User: The target is a Dabb family protein from Undibacterium.

Target sequence: MLGHIAAFSHHVLFCLKRPDSSEDRAQLLAALHALAQIEVVRGMHISLPAAPGHDPVVDRNYDLSLLLFFDSIEDEKTYQSHALHQKFIQENAALLGSVRVFDSFSQNSN

Starting minibinder: MSEADKAIEKANKVLDDDSVSPKEKNAAMGYAISDYVTAKRKGDDDVRSKYVDLLKRILEKADPSLEVLVSDLRTLLENQ

The two are predicted to dock like this:
């Protein structure tokens, strides 16, 4: 990220149906890593809620986060239609209770 | 040779190949864990048992800073 900012970001916060299941969490974590093979993905950050519970402005109401960076909204559409993304949905959608998705255009200059 | 045997052979080649990017190795790890969990959920003990050694190799090679993944992987192997 030294001086280059991707034009578009796709941020998904996942809530599992069974958040205490190590099996479900391991499966979702592993499946998220496999998405890295999709060529249009310029950057990927897979994470867990980090903040301790003493700062109420920090939203910890999710189990896993996927943050993806793309060069354009068109590349994000290519990602959405990719066979690996379809496989991800088919194999893992039953694990999910809910998702929140935040798609954003960069306001940084390159 | 079964589909599981072919997939395990391919995964081991990727893990052993130092020229393969970390991104590609992470994807292979992901596929192996997903296949193990799928077999376990279906009650396919033959396929599940074939993946145990591969998952042990993945755990051995995993970045220890990925504490939750490492912990979950250990739990999967203990509860097989």
């Amino acid at each position: 990220m030294l001086g280059h900012i991707a034009a578009f970001s796709h941020h998904v916060l996942f809530c599992l149906k069974r958040p205490d299941s190590s099996e479900d969490r391991a499966q979702l974590l592993a499946a998220l890593h496999a998405l890295a093979q999709i060529e249009v993905v310029r950057g990927m950050h897979i994470s867990l809620p980090a903040a301790p519970g003493h700062d109420p402005v920090v939203d910890r109401n999710y189990d896993l986060s996927l943050l993806l960076f793309f060069d354009s909204i068109e590349d994000e559409k290519t990602y959405q239609s990719h066979a690996l993304h379809q496989k991800f949905i088919q194999e893992n959608a039953a694990l999910l209770g809910s998702v929140r998705v935040f798609d954003s255009f960069s306001q940084n200059s390159n | 040779m079964s589909e599981a045997d072919k997939a395990i052979e391919k995964a081991n080649k990727v893990l052993d190949d130092d020229s393969v990017s970390p991104k590609e190795k992470n994807a292979a790890m992901g596929y192996a864990i997903s296949d193990y969990v799928t077999a376990k959920r279906k009650g396919d003990d033959d396929v599940r048992s074939k993946y145990v050694d591969l998952l042990k190799r993945i755990l051995e090679k995993a970045d220890p800073s990925l504490e939750v993944l490492v912990s979950d992987l250990r739990t999967l192997l203990e509860n097989q």

Every structure and binding outcome here comes from prediction rather than measurement.

How would K40E, R41H and L69I together change the binder's interaction with the target?

Advisor: They are predicted to weaken it greatly. In the starting binder, Arg41 forms a salt bridge with target Asp24 and a hydrogen bond to Gln27, Lys40 grazes target Glu23, and Leu69 rests on target Leu29. The candidate cannot be placed reliably. Removing positive charge beside acidic residues is a plausible cause, though no change is isolated.

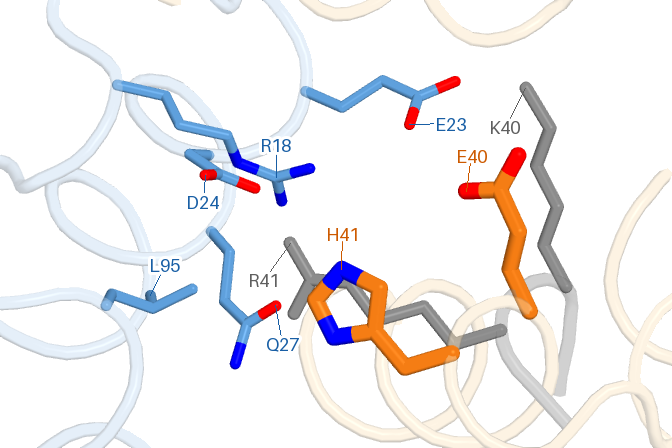
R41H and K40E are shown with old side chains in gray, new ones in orange, and target residues, including Glu23, Asp24 and Gln27, in blue. In every panel, a dashed line is a polar contact in that particular model; some don't hold up in repeat predictions, and the text doesn't count them.

User: Is A27H harmful or helpful to the starting design?

Advisor: Very harmful, the prediction suggests. Binder Ala27 sits against target Gln37, and with histidine no dependable complex emerges. The ring may need more room than this spot offers.

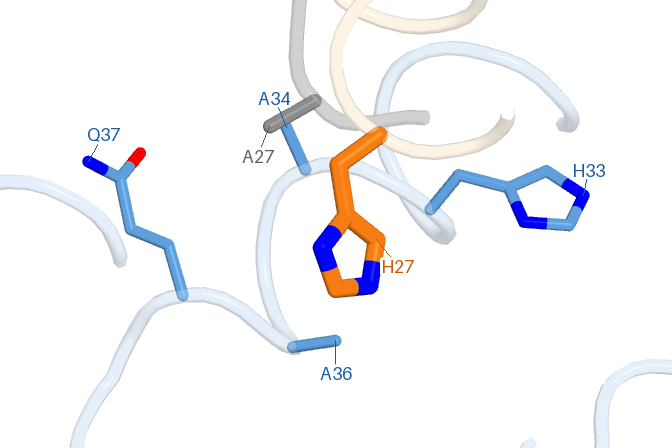
A27H appears beside target His33, Ala34, Ala36 and Gln37.

User: Is S34T a neutral change as far as binding goes?

Advisor: No, it's predicted to be highly beneficial, and this candidate becomes the current lead. Binder Ser34 only brushes target Glu91, whereas threonine packs against both Glu91 and Gln27, probably helped by its extra methyl group. Elsewhere, binder Lys40 gains a salt bridge to target Glu23, though binder Lys23 loses its hydrogen bond to the backbone of target Ala36.

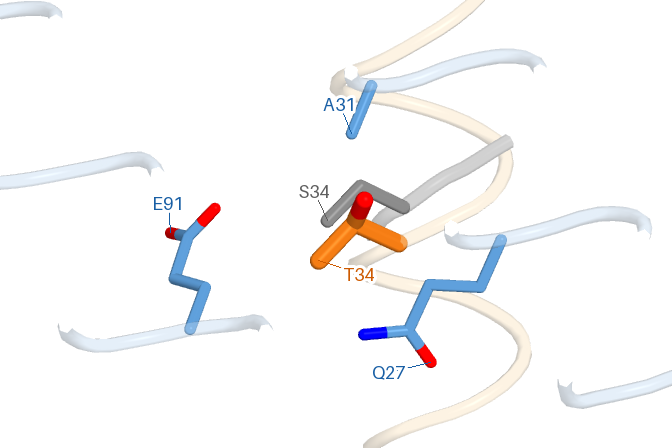
S34T is shown with target Gln27, Ala31 and Glu91.

User: Is T34A expected to be affinity-enhancing or affinity-reducing?

Advisor: Expected to be sharply reducing, so Thr34 stays. Alanine gives up threonine's packing against target Gln27 and Glu91, keeping only a faint touch on Gln27. Like serine, it seems too small to fill the space.

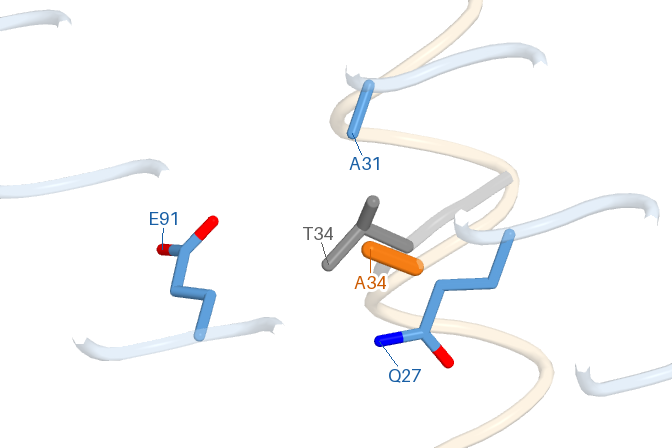
T34A is shown with target Gln27, Ala31 and Glu91.

User: How would Y31M with V37I change the interaction?

Advisor: They would strengthen it, according to the prediction, and both join the current lead. Binder Tyr31 lies against target Ala34 and Lys87, while methionine meets target Gln37 instead. Binder Val37 hardly reaches target Glu23 and Gln27, but the larger isoleucine packs against both and against Ala26. Binder Arg41 also gains a salt bridge to target Glu23, while binder Thr34 loses its packing on target Gln27. Better filling of the interface may explain the gain, but neither change can be credited alone.

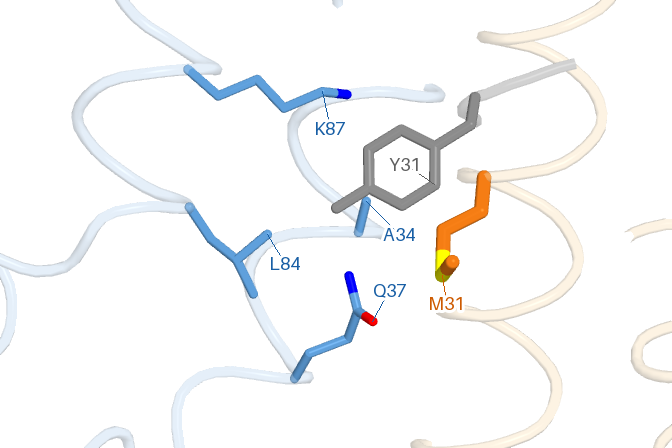
Y31M appears among target Ala34, Gln37, Leu84 and Lys87.

User: Is the combination of K23I, T34L and D72Y harmful or helpful?

Advisor: Harmful to predicted binding. Binder Ile23 lacks the lysine's hydrogen bond to the backbone of target Val41. Binder Tyr72 trades the aspartate's salt bridge with target Arg25 for a hydrogen bond to target Glu23. Binder Leu34 does pack more fully, on target Gln27, Ala30 and Ala31, so the lost polar pairings may outweigh the added contact.

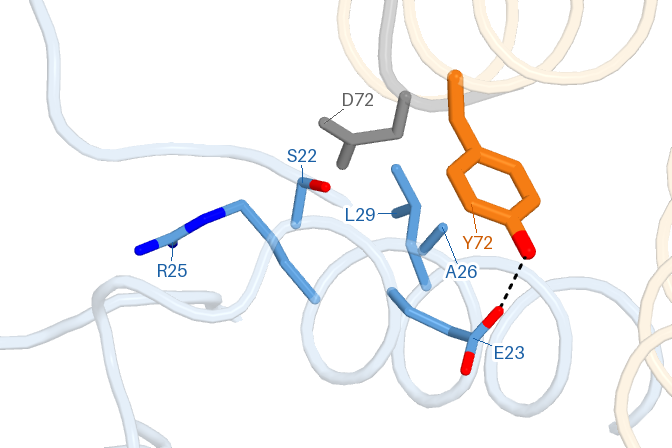
D72Y is shown near target Ser22, Glu23, Arg25 and Ala26.

User: Is V68E neutral for binding?

Advisor: No, it's computed to be severely detrimental. Binder Val68 nestles against target Arg25 and Leu48. Glutamate still touches Leu48 and even forms a salt bridge with Arg25. Presumably that pairing does not repay the cost of stripping water from a charged group in a spot suited to a nonpolar one.

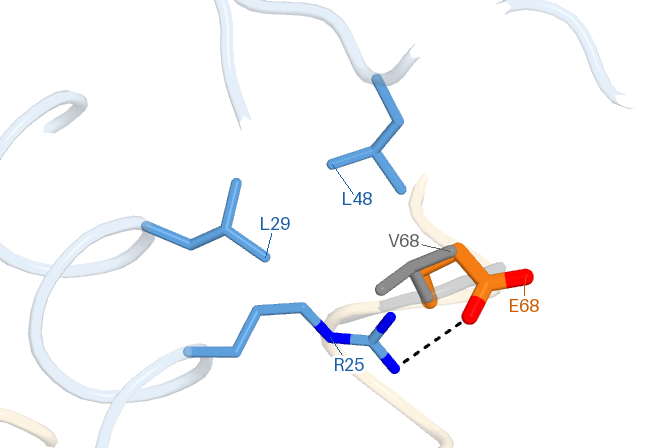
V68E appears beside target Arg25, Leu29 and Leu48.

User: With Met31 and Ile37 now in the current lead, is T34A expected to enhance or reduce affinity?

Advisor: Expected to reduce it. Binder Thr34 now only skims target Ala30, Ala31 and Glu91, and alanine skims just Ala30. Binder Asn26 loses its packing on target His33, but binder Asp35 gains a salt bridge to target Lys87. These mixed shifts don't clearly explain the drop.

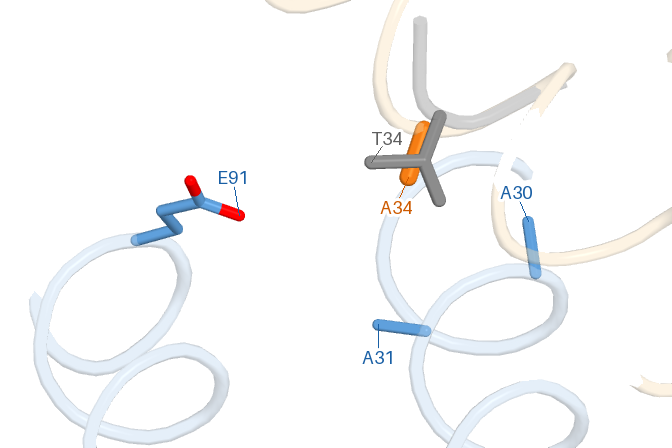
T34A is shown with target Ala30, Ala31 and Glu91.

User: How would A27M, L69Y and D72Y affect the interaction?

Advisor: They would weaken it greatly, as modelled. In the current lead, Ala27 lies lightly against the target around Ala36, Leu69 meets target Leu29, and Asp72 pairs with target Arg25. The candidate has no trustworthy bound arrangement. Every replacement is bulkier and a charge disappears, so crowding and the missing salt bridge are both suspects.

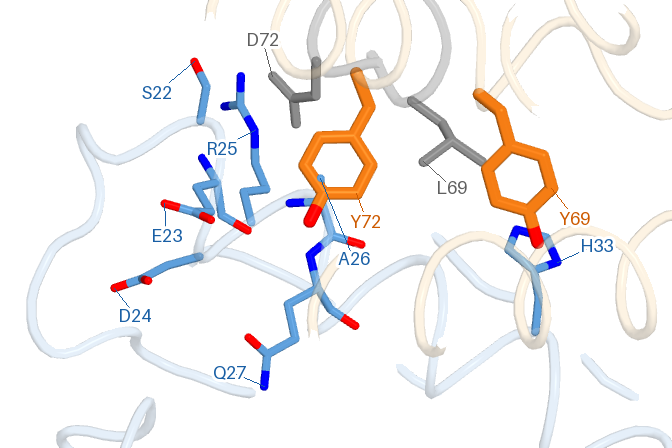
D72Y and L69Y are overlaid on the current lead's pose, near target Ser22, Arg25, Ala26 and His33.

User: Are A27R, M31H and R41Q together harmful or helpful?

Advisor: Very harmful, going by the prediction. They put a long side chain at binder position 27, replace the methionine lying on target Gln37, and remove the arginine bridging to target Glu23 and Asp24. The candidate's placement is too uncertain to show new contacts, and any of these could be responsible.

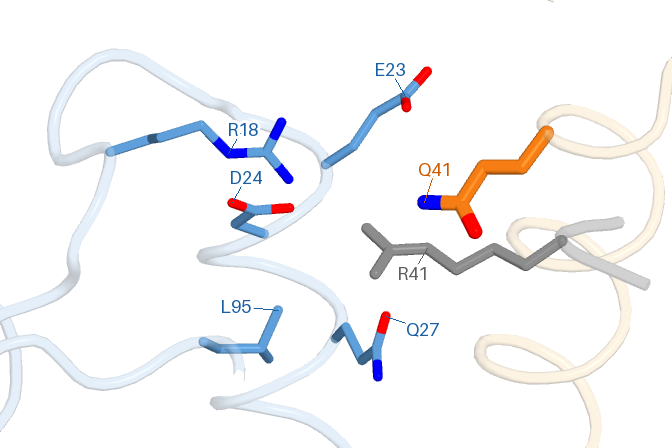
R41Q appears with target Arg18, Glu23, Asp24 and Gln27.

User: Is G30L a neutral change?

Advisor: No, it's predicted to be strongly detrimental. Binder Gly30 makes glancing contact with target Ala30, His33 and Ala34, and leucine yields no convincing complex. Having no side chain probably lets the binder's helix lie close to the target's here.

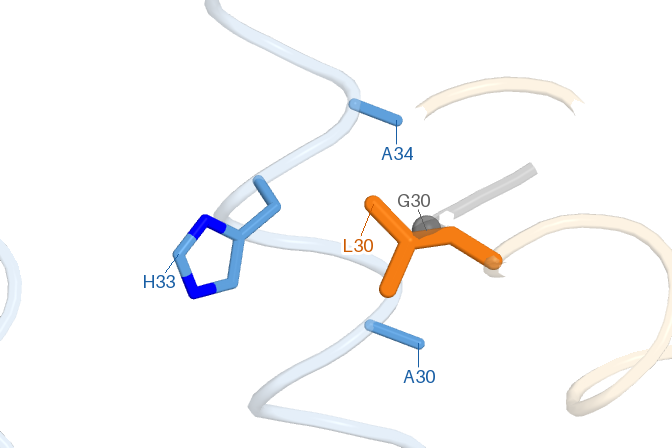
G30L is shown facing target Ala30, His33 and Ala34.

User: Are I33M, L69K and L76Q expected to be affinity-enhancing or affinity-reducing?

Advisor: Expected to be greatly reducing. Binder Ile33, Leu69 and Leu76 rest on target Ala30, Leu29 and Glu23, respectively, and the candidate has no reliable docked position. Swapping leucines for charged or polar residues likely spoils nonpolar packing, though the blame cannot be divided.

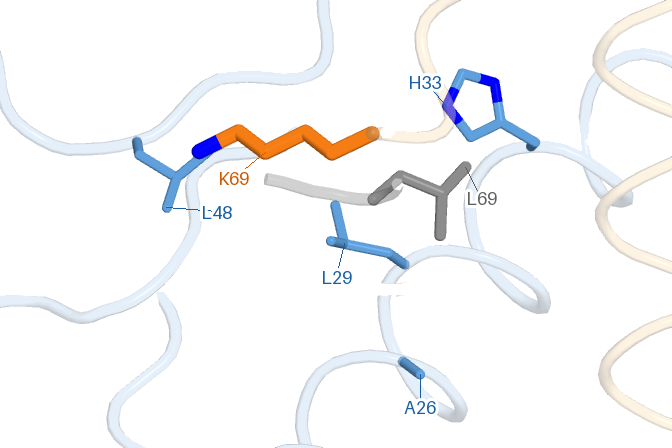
L69K is overlaid on the current lead's pose, among target Ala26, Leu29, His33 and Leu48.

User: How would pairing M29L with G30L change the interaction?

Advisor: It would weaken it severely, the prediction says. Binder Met29 leans on target His33, next to the close approach at binder Gly30, and with both changed the binding position is again unresolved. G30L does this alone, so M29L offers no rescue and its own effect is unknown.

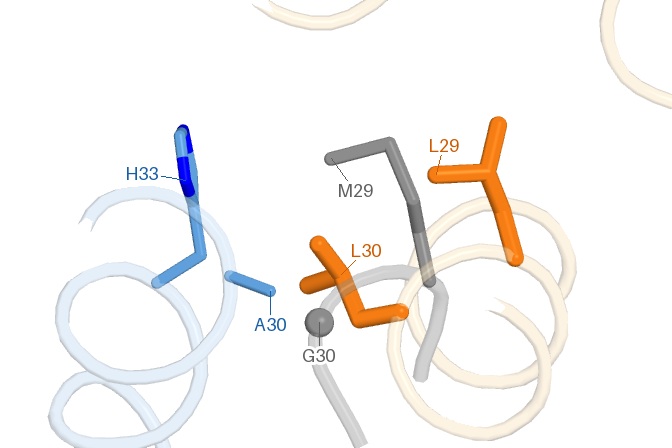
G30L and M29L appear beside target Ala30 and His33.

User: Is the set K23M, K40R and S71A harmful or helpful?

Advisor: Helpful to modelled binding, and all three enter the current lead. Binder Met23 keeps the packing on target Ala36 but loses the hydrogen bond to target Val41's backbone. Binder Arg40 preserves the salt bridge with target Glu23, and binder position 71 has no consistent contact either way. The contacts leave this gain unexplained.

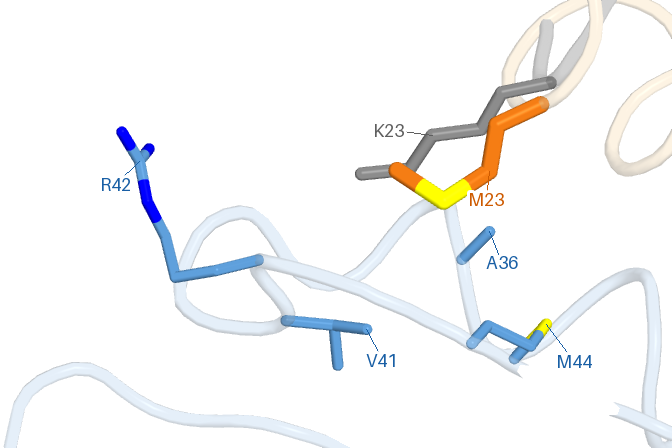
K23M is shown with target Ala36, Val41, Arg42 and Met44.

User: Are R41Q, L69I and L76F together neutral for binding?

Advisor: No, they're predicted to be very detrimental. Binder Gln41 keeps the hydrogen bond to target Gln27 but loses arginine's salt bridges with Glu23 and Asp24. Binder Ile69 and Phe76 still pack on target Leu29 and Glu23, respectively, while binder Ile37 comes away from target Ala26 and binder Thr75 from target Ser22. The lost charge is a likely cause, though it is not isolated.

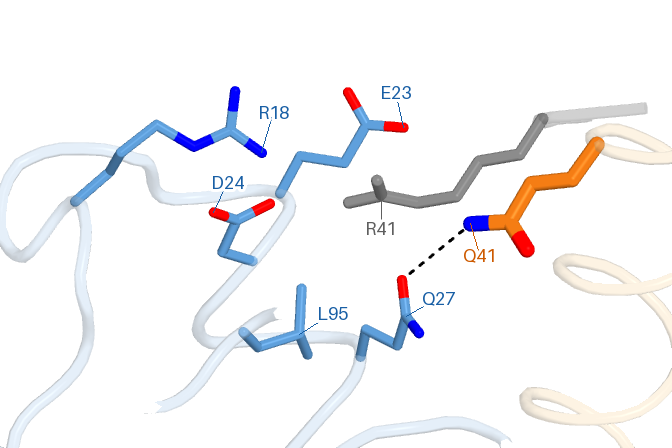
R41Q is shown near target Arg18, Glu23, Asp24 and Gln27.

User: Is E24K expected to enhance or reduce affinity?

Advisor: Expected to enhance it, so it joins the current lead. Binder Glu24 has no lasting target contact, whereas lysine donates a hydrogen bond to the backbone of target Ala36, which a charged glutamate side chain cannot do. Binder Met23 also gains packing on target Gly43. Both may help secure this end of the helix.

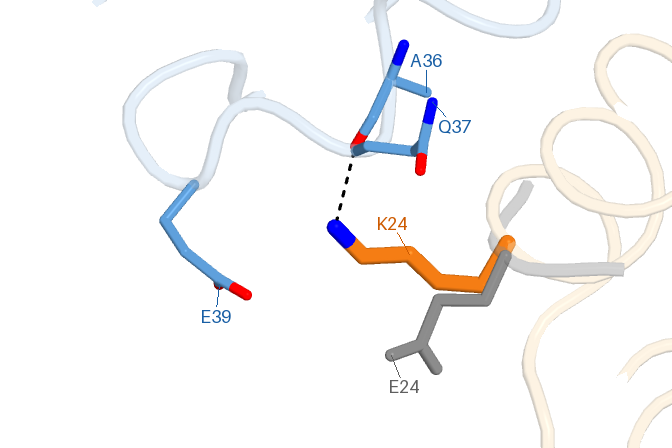
E24K appears beside target Ala36, Gln37 and Glu39.

User: Which design comes out best overall?

Advisor: The one carrying K23M, E24K, Y31M, S34T, V37I, K40R and S71A. It is predicted to bind far better than the start, with a confidently modelled interface.

Final sequence: MSEADKAIEKANKVLDDDSVSPMKKNAAMGMAITDYITARRKGDDDVRSKYVDLLKRILEKADPSLEVLVADLRTLLENQ

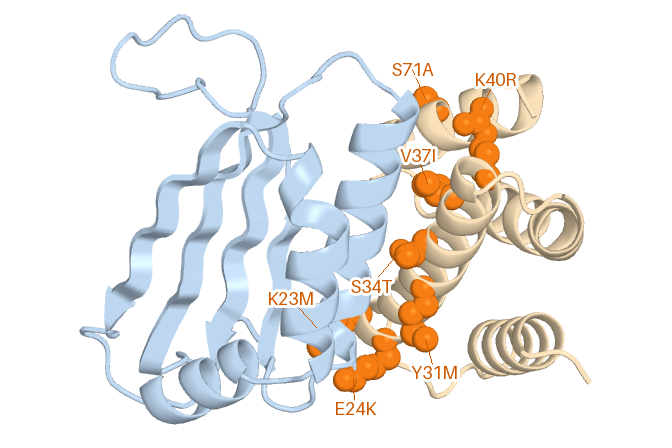
The whole final complex shows the target in pale blue, the binder in pale orange, and side chains that differ from the start as orange spheres.

User: What does this target want from a binder?

Advisor: The predictions favor a close fit along the binder's second and fourth helices. On the second, they favor positive charge at positions 40 and 41, facing target Glu23 and Asp24, though every loss of that charge comes with other changes. Positions 27 and 30 do best small, as alanine and glycine. Threonine beats serine and alanine at 34, and lysine beats glutamate at 24. Nonpolar Met23, Met29, Met31, Ile33 and Ile37 supply the binder's packing, without being tested singly.

On the fourth helix, the predictions favor nonpolar Val68 against target Arg25 and Leu48. Grouped changes also suggest keeping binder Leu69 and Leu76, along with Asp72 to pair with target Arg25.

They argue against bulk at binder positions 27 and 30, charge at 68 and probably 69, and giving up the salt bridges made from 41 and 72, even when new contacts appear in exchange.